# Fitting an antibody to a basic surface of AbiQ

This site on AbiQ, a protein from Gammaproteobacteria, mixes lysines and arginines with exposed aromatic and aliphatic side chains. A binder has to cover the oily patches without burying a charge that has no partner. Ours is an antibody Fv, made of a VH and a VL chain.

Target sequence: MELRKLSGSFYADNEKVLQALDFDMQLNAWRDVKVRGHGIVEISINKLTFAIPARSFIKHNASLILEVDRQRKNVKGMGLDYSKALLIKDRKYISGEVFLLKSKAAGKKLVGLEEHITKQFSKYVERYISAVKARDVNILKSFEYKYTTLVNYHVELGL

Starting design: VH: EVQLVQSGAEVKKPGSSVKVSCKASGYSLFGPNASWVRQAPGQGLEWMGEIWLKLGLAYYAQKFQGRVTITADESTSTAYMELSSLRSEDTAVYYCAREDDGDEDALIYWGQGTLVTVSS VL: NFMLTQPHSVSESPGKTVTISCTRSSGSIDDNPIQWYQQRPGSAPTTVIYRNDERPSGVPDRFSGSIDSSSNSASLTISGLKTEDEADYYCQSSEQKSGNKVFGGGTKLTVL

This is the structural model for those sequences.
Amino acid sequence: MELRKLSGSFYADNEKVLQALDFDMQLNAWRDVKVRGHGIVEISINKLTFAIPARSFIKHNASLILEVDRQRKNVKGMGLDYSKALLIKDRKYISGEVFLLKSKAAGKKLVGLEEHITKQFSKYVERYISAVKARDVNILKSFEYKYTTLVNYHVELGL
Amino acid sequence: EVQLVQSGAEVKKPGSSVKVSCKASGYSLFGPNASWVRQAPGQGLEWMGEIWLKLGLAYYAQKFQGRVTITADESTSTAYMELSSLRSEDTAVYYCAREDDGDEDALIYWGQGTLVTVSS
Amino acid sequence: NFMLTQPHSVSESPGKTVTISCTRSSGSIDDNPIQWYQQRPGSAPTTVIYRNDERPSGVPDRFSGSIDSSSNSASLTISGLKTEDEADYYCQSSEQKSGNKVFGGGTKLTVL
Repeated sequence: MELRKLSGSFYADNEKVLQALDFDMQLNAWRDVKVRGHGIVEISINKLTFAIPARSFIKHNASLILEVDRQRKNVKGMGLDYSKALLIKDRKYISGEVFLLKSKAAGKKLVGLEEHITKQFSKYVERYISAVKARDVNILKSFEYKYTTLVNYHVELGL
Repeated sequence: EVQLVQSGAEVKKPGSSVKVSCKASGYSLFGPNASWVRQAPGQGLEWMGEIWLKLGLAYYAQKFQGRVTITADESTSTAYMELSSLRSEDTAVYYCAREDDGDEDALIYWGQGTLVTVSS
Repeated sequence: NFMLTQPHSVSESPGKTVTISCTRSSGSIDDNPIQWYQQRPGSAPTTVIYRNDERPSGVPDRFSGSIDSSSNSASLTISGLKTEDEADYYCQSSEQKSGNKVFGGGTKLTVL
């Protein structure tokens, strides 16, 4: 899987995304200093396209870990965080520019993982939909879901 | 800037209920959670519960289960905490507090507090 | 399901360094990050440390946090004490399963 940046027009047209990485709630604005790579996936639910961000300091299992953290016990590592995925309604928001991870070893782990990531993320979304419909507080307050960006996309998810 | 503005002080009789409001100023009340924390005179901070604003789902510390109800109105950017069957030991300052987006553990934004006095 | 125990009070002179402890009663201090709040009399709490050792914007670098896994404890250290640091200080963590937040009992810091 190659990682892609999002275009400036994505951030301009999506002025507020609750719980998103790089969104500053105090300023009510996107931070303008971060360049972030995303894994682009399409799920079967309404053929929705999501951008799954790469980040450090992932603490939960809704993720693909690419580099394990060996210093902090409560941090799993750096990788793709399914809980922070952004809905992409127009492919113009996906930059043609490939994002390269600083770690070449981490980048190698992404090779050939498109189907695996799509399947894992699809299951993450399906579990969210089921938990919301059932009002399952135990699932929804877990670290995997408490801070999910999926709260922004209930209409698109049929919720 | 995010600011949380709470309703004014209240004096209540034992056995009654109180409902405290918390309005986000300058922004809609967006983000996942509004927590309620109380502090009895001369005592420490005690977490009561929280609500997922978007989903309207609340959960509570076991001590308050059955007496506390936390609700929210997204259209007015306001969260509410109602405590029933009041006793003198419920006399406290009640705070609303929120986590920062993407910060999983810290209560960054705090309301000014609401004093609730329970006396006969 | 656990308690966070803090000393009731500590005192120290201006310009000196103080350390406030926070000990977890069961489970590991490493299970969840530790936050520290400052509360001046008549005011709401404010965050001075989060995620064990990170400072919010505007908090001076003389405030620091640390974890000691061997004593199952966290510490808030304030160097270069100023009279305005006189306040109550609370540590806080979360239960992983329930998501409940747990506060320590609080420590009154007196700057003599």

Every structure and binding outcome here is computed, not measured. Numbering runs sequentially along each chain and follows no antibody scheme. Binder residues are marked VH or VL, and unmarked residues belong to the target. Each variant is built on the best design so far.

## 1. VH 30 and VL 98

The mutations are F to L at VH position 30 and S to E at VL position 98. VH F30 grazes target L18, and VL S98 has a backbone hydrogen bond with K141. Evaluated together, they give a looser predicted binder than the starting design. No reliable pose emerges, so neither can be singled out, and both are dropped.

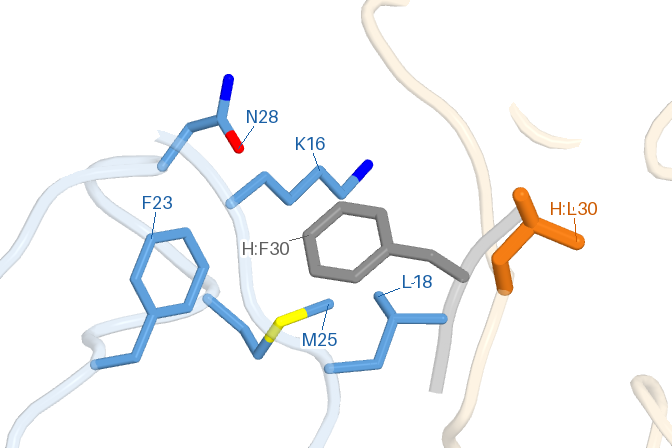
F to L at VH position 30, with the old side chain gray, the new one orange, and target K16, L18, F23, M25 and N28 blue. Each close-up shows one of several predicted models, with close polar atoms joined by dashes; the text follows the consensus of the predictions, so the two can differ.

## 2. VL 33 and VL 98

This variant has P to L at VL position 33, which lightly touches K59 and N74, and S to I at VL position 98, the partner of K141. According to the prediction, the pair makes the binder worse at holding the target. The complex is too uncertain to show why, and the starting design stays.

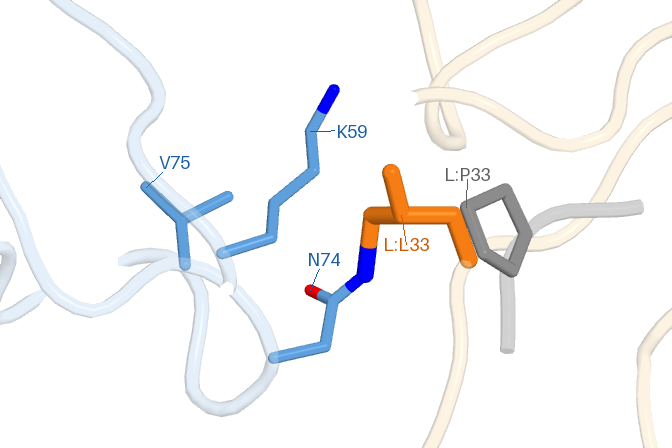
P to L at VL position 33, with target K59, N74 and V75.

## 3. VL 32

VL N32 brushes N74 and F143. Adding N to D at VL position 32 should make binding weaker, so it is set aside. There is no dependable pose to explain this, but a basic target evidently does not reward an extra acid just anywhere.

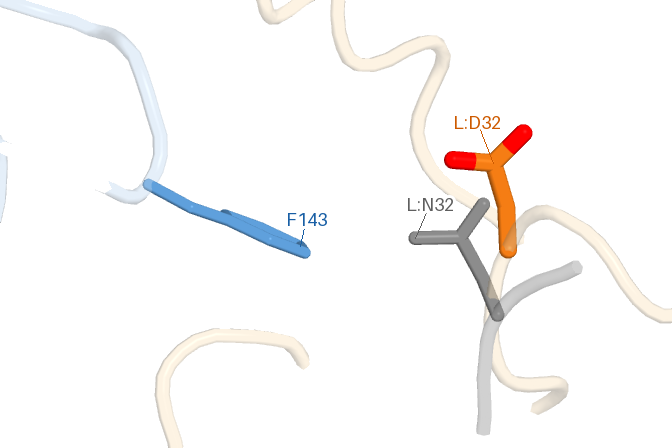
N to D at VL position 32, with target F143.

## 4. VL 96

Next is Q to R at VL position 96, a CDR-L3 residue with no lasting target contact. By the model's reckoning, this variant is a stronger binder than the starting design, and it is carried forward. The arginine just reaches K59 and F143. Its length may let it lean against the aromatic ring, though such faint contact explains little.

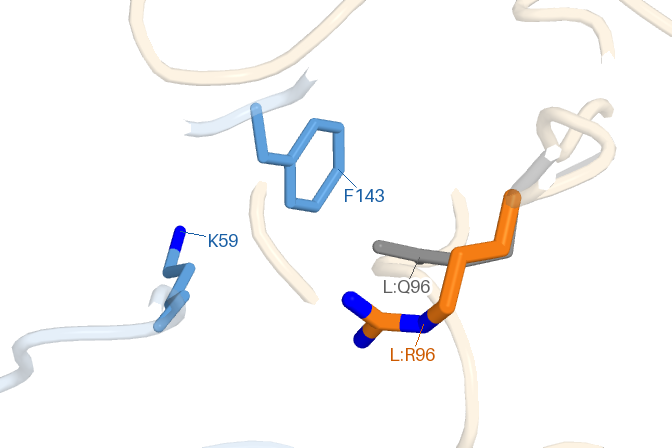
Q to R at VL position 96, with target K59 and F143.

## 5. VH 102 and VL 51

G to W at VH position 102 comes with R to Y at VL position 51. The glycine skims Q19 and Y147, while the arginine sits near the like charges of R55 and K59. If both are introduced, binding is expected to weaken sharply, and neither is kept. With no credible pose, the cause remains open.

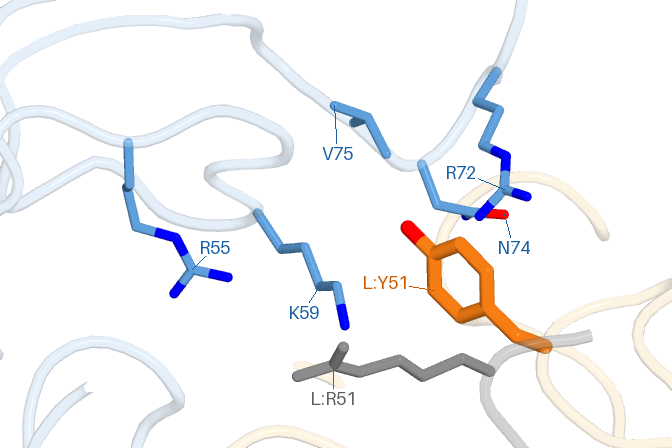
R to Y at VL position 51, with target R55, K59, R72, N74 and V75.

## 6. VH 33 and VH 105

Here N to R at VH position 33 accompanies D to Y at VH position 105. The asparagine rests against K146, and the aspartate hydrogen-bonds to Y147. Scored against the target, the variant shows a large loss in predicted affinity and is discarded. It cannot be placed reliably, but adding a positive charge and removing a negative one near K146 is plausibly unfavorable.

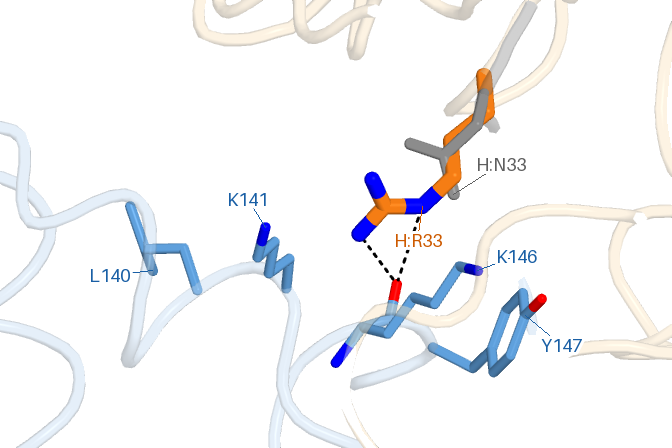
N to R at VH position 33, with target L140, K141, K146 and Y147.

## 7. VH 33 and VL 52

Under evaluation are N to Q at VH position 33, against K146, and N to D at VL position 52, at the edge of N74. The result is a tighter predicted binder than the best design so far, and both mutations are carried forward.

VH Q33 still lies against K146 and now hydrogen-bonds to its backbone, probably thanks to the extra methylene. VL D52 forms a salt bridge with R72 and a hydrogen bond with N74. Either could account for the gain.

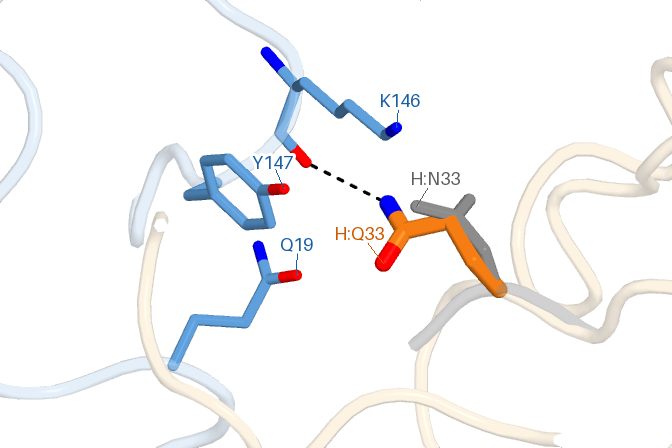
N to Q at VH position 33, with target Q19, K146 and Y147.

## 8. VH 29 and VL 98

L to G at VH position 29 replaces a side chain lying against K16, and S to Y at VL position 98 alters the residue bonded to K141. The prediction has the pair making the binder much worse at holding the target, so both are dropped. No trustworthy pose results. Glycine might loosen CDR-H1, but its effect cannot be separated from the tyrosine's.

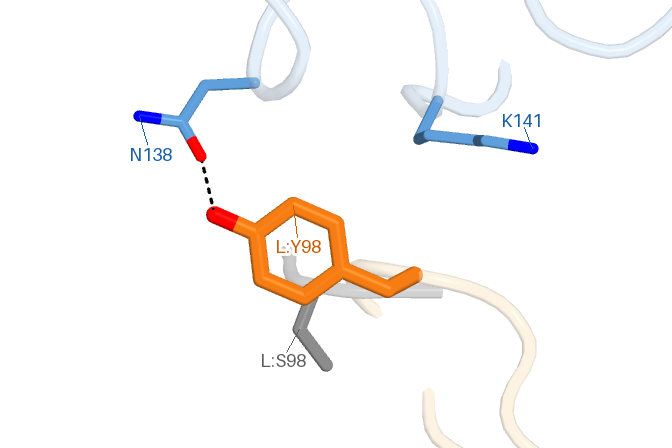
S to Y at VL position 98, with target N138 and K141.

## 9. VH 54 and VH 56

In CDR-H2, VH K54 grazes V151 and VH G56 grazes R135. Adding K to M at position 54 and G to W at position 56 should make binding far weaker, and the variant is rejected. Its placement is uncertain, although one possibility is that the loop has no room for an indole in place of glycine.

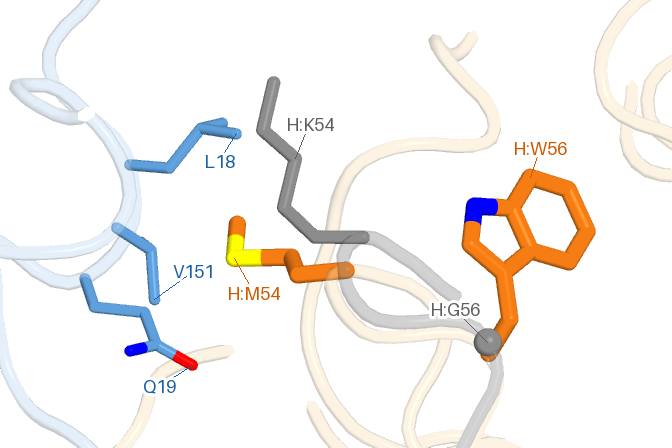
K to M at VH position 54 and G to W at VH position 56, with target L18, Q19 and V151.

## 10. VH 102 and VH 103

The mutations are G to Y at VH position 102 and D to A at VH position 103. The glycine skims Y147. The aspartate forms a salt bridge with R55 and a backbone hydrogen bond with K59, touches Y147, and sits near the like charge of D81. With both introduced, predicted binding stays about the same, and neither is adopted.

Neither new residue holds a steady contact. Elsewhere, VH E104 gains a salt bridge with K84 while VH E99 loses its bridge to K146, among other shifts, so gains and losses may cancel.

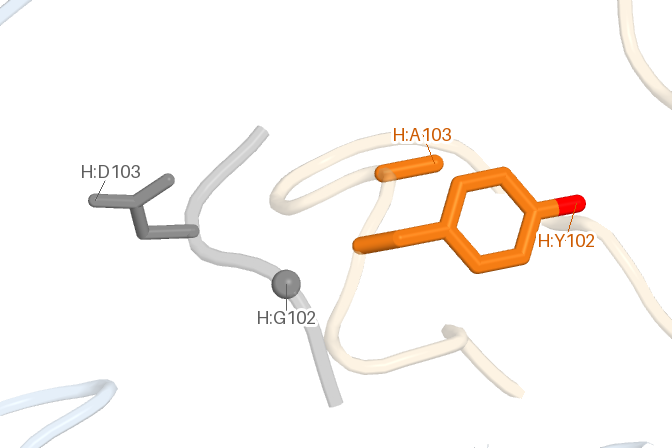
D to A at VH position 103 and G to Y at VH position 102, with the old binder laid onto the new pose and no target residue near enough to draw.

## 11. VH 52 and VH 102

W to L at VH position 52 is paired with G to Y at VH position 102. The tryptophan lies against L140 and K141, and the glycine skims Y147. Scoring gives a large gain in predicted affinity, and both mutations are carried forward.

VH L52 keeps the tryptophan's partners, while VH Y102 lies along target R31 and hydrogen-bonds to it. VH K54 settles against V151 and VL R96 against F143. The smaller leucine may let the surfaces seat more closely, but the tyrosine was last tested alongside a different mutation, so the credit cannot be divided.

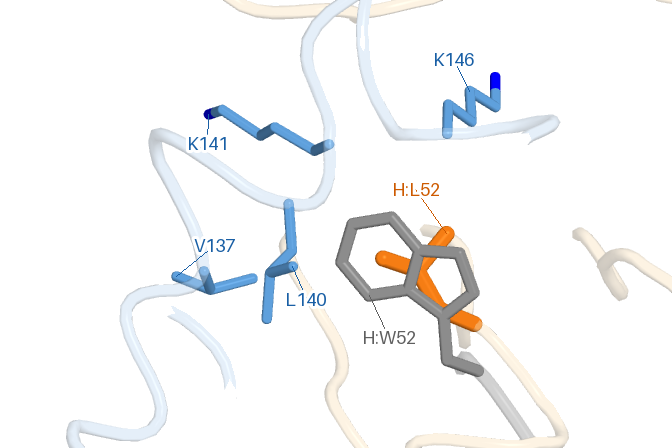
W to L at VH position 52, with target V137, L140, K141 and K146.

## 12. VH 33, VH 55, VL 52 and VL 53

VH takes Q to W at position 33 and L to N at position 55, replacing residues that contact K146 and Y147, and L140, respectively. VL takes D to K at position 52, which hydrogen-bonds to N74, and D to Y at position 53, which pairs with R72.

The resulting binder is predicted to be far looser than the best design so far and is discarded. No convincing pose is found. Disturbing hydrophobic, polar and ionic contacts at once probably costs too much.

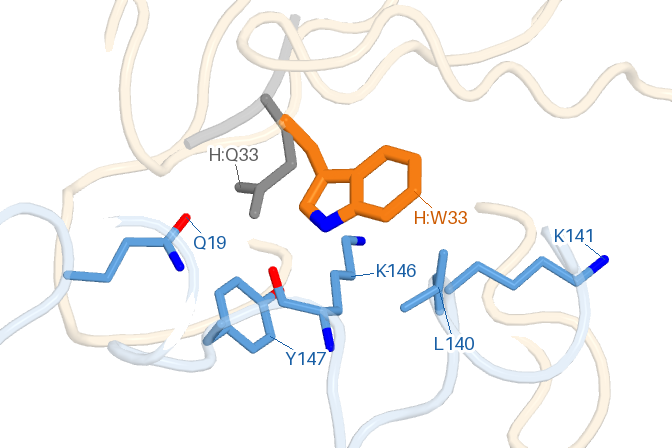
Q to W at VH position 33, with the variant laid onto the earlier design's pose beside target Q19, L140, K141, K146 and Y147.

## 13. VH 31, VH 109, VL 32 and VL 99

VH takes G to A at position 31, which brushes M25, and Y to R at position 109, which hydrogen-bonds to Q26. VL takes N to D at position 32, which rests on F143, and G to D at position 99, which has no steady partner. According to the prediction, the set makes the binder better at holding the target, and all are carried forward.

VL D99 now lies against K141, where its charge may help. VH A31 still only brushes M25, and VH R109 and VL D32 make no lasting contact. VH F30 gains contact with K16 and L18, while VH Q33 loses its hydrogen bond to K146. VL D32 was unfavorable alone, so it may simply be riding along.

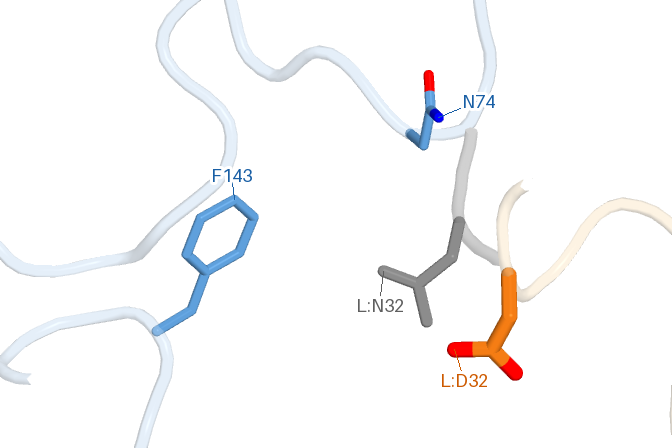
N to D at VL position 32, with target N74 and F143.

## 14. VL 98

VL S98 still has its backbone hydrogen bond with K141. Adding S to K at VL position 98 should leave binding about the same, so serine stays. The lysine only grazes K141, and VL D30 loses its salt bridge with K73, which suggests that neither bond is essential here.

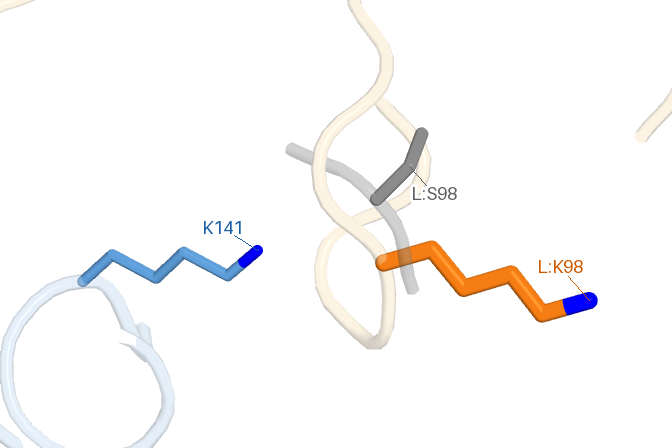
S to K at VL position 98, with target K141.

## 15. VH 105 and VL 51

This variant combines D to Q at VH position 105 with R to Q at VL position 51. The aspartate pairs with K146 and hydrogen-bonds to Y147, and the arginine lies near positively charged K59. The model reckons it a weaker binder than the best design so far, and it is dropped.

VL Q51 hydrogen-bonds to K59, but VH Q105 trades its polar partners for contact with F143. Losing the acid beside K146 likely outweighs any relief from repulsion.

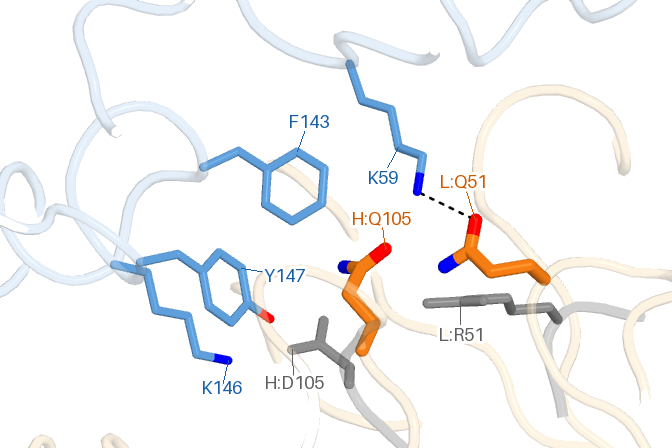
D to Q at VH position 105 and R to Q at VL position 51, with target K59, F143, K146 and Y147.

## 16. VH 54

VH K54 rests against L18 and V151. If K to M at VH position 54 is introduced alone, binding is predicted to weaken, so lysine stays. Methionine touches the same residues, and local contacts do not explain the loss. The effect may be indirect, since VH F30 loses M25 and N28, and VH E104 loses its salt bridge with K59.

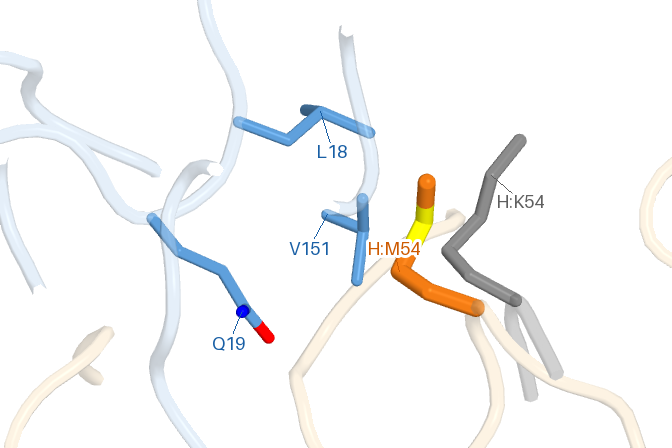
K to M at VH position 54, with target L18, Q19 and V151.

## 17. VH 104 and VL 51

E to W at VH position 104 joins R to W at VL position 51. The glutamate pairs with K59 and has a backbone hydrogen bond with Y147, while the arginine sits near that same lysine. Scored against the target, the variant shows essentially no change in predicted affinity and is not adopted.

Both tryptophans reach F57. VL W51 also covers K59, N74 and V75, hydrogen-bonding to N74, and VH D103 takes over the bridge to K59. VH F30, however, lets go of K16, L18 and M25, which may offset the new packing.

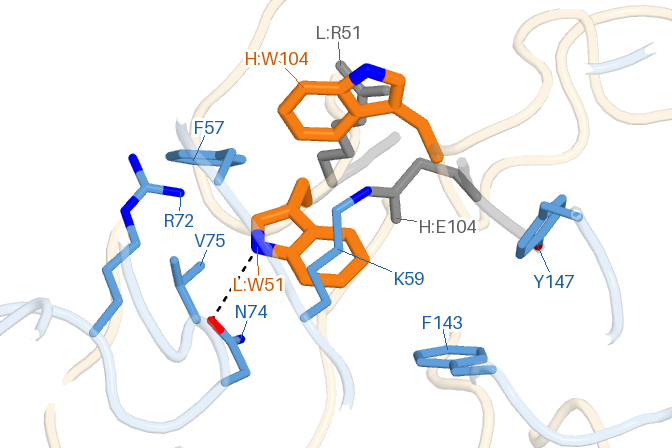
R to W at VL position 51 and E to W at VH position 104, with target F57, K59, R72, N74, V75, F143 and Y147.

## What this target wants from a binder

The best design overall is variant 13, with a confidently modelled interface and far stronger predicted binding than the start. Its new residues are A31, Q33, L52, Y102 and R109 in VH, and D32, D52, R96 and D99 in VL.

Final design: VH: EVQLVQSGAEVKKPGSSVKVSCKASGYSLFAPQASWVRQAPGQGLEWMGEILLKLGLAYYAQKFQGRVTITADESTSTAYMELSSLRSEDTAVYYCAREDDYDEDALIRWGQGTLVTVSS VL: NFMLTQPHSVSESPGKTVTISCTRSSGSIDDDPIQWYQQRPGSAPTTVIYRDDERPSGVPDRFSGSIDSSSNSASLTISGLKTEDEADYYCQSSERKSDNKVFGGGTKLTVL

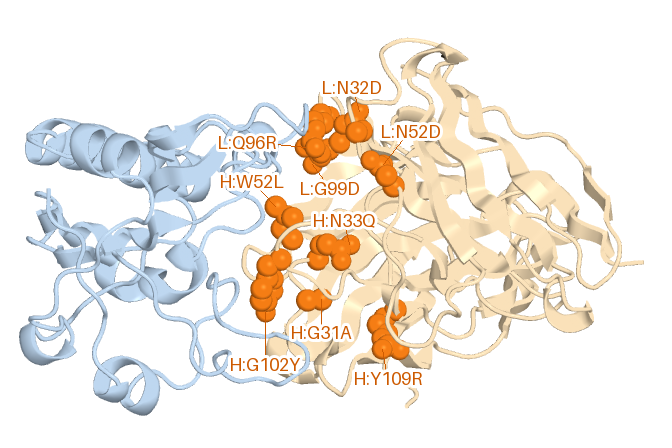
The whole final complex, with the target pale blue, the binder pale orange and the side chains that differ from the start as orange spheres.

The predictions favor acids placed directly against the target's basic residues. At the center, VH E50, VH E99 and VH D105 pair with K146, and the latter two also hydrogen-bond to Y147. Farther out, VH D103 meets R55, VH E104 meets K59 and VL D30 meets K73, though these outer bridges appear replaceable.

Around that center, the favored designs have glutamine at VH 33 against K146, leucines at VH 52 and 55 against L140, and arginine at VL 96 against F143. Aromatic rings at VH 27, 30 and 102 cover the region around M25, and lysine is preferred to methionine at VH 54.

The predictions argue against removing the acid at VH 105, placing arginine or tryptophan at VH 33, cutting VH 29 down to glycine or putting tryptophan at VH 56, although each warning comes from combined mutations. They also caution against judging a contact in isolation: no variant that removes the apparent repulsion at VL R51 improves computed binding.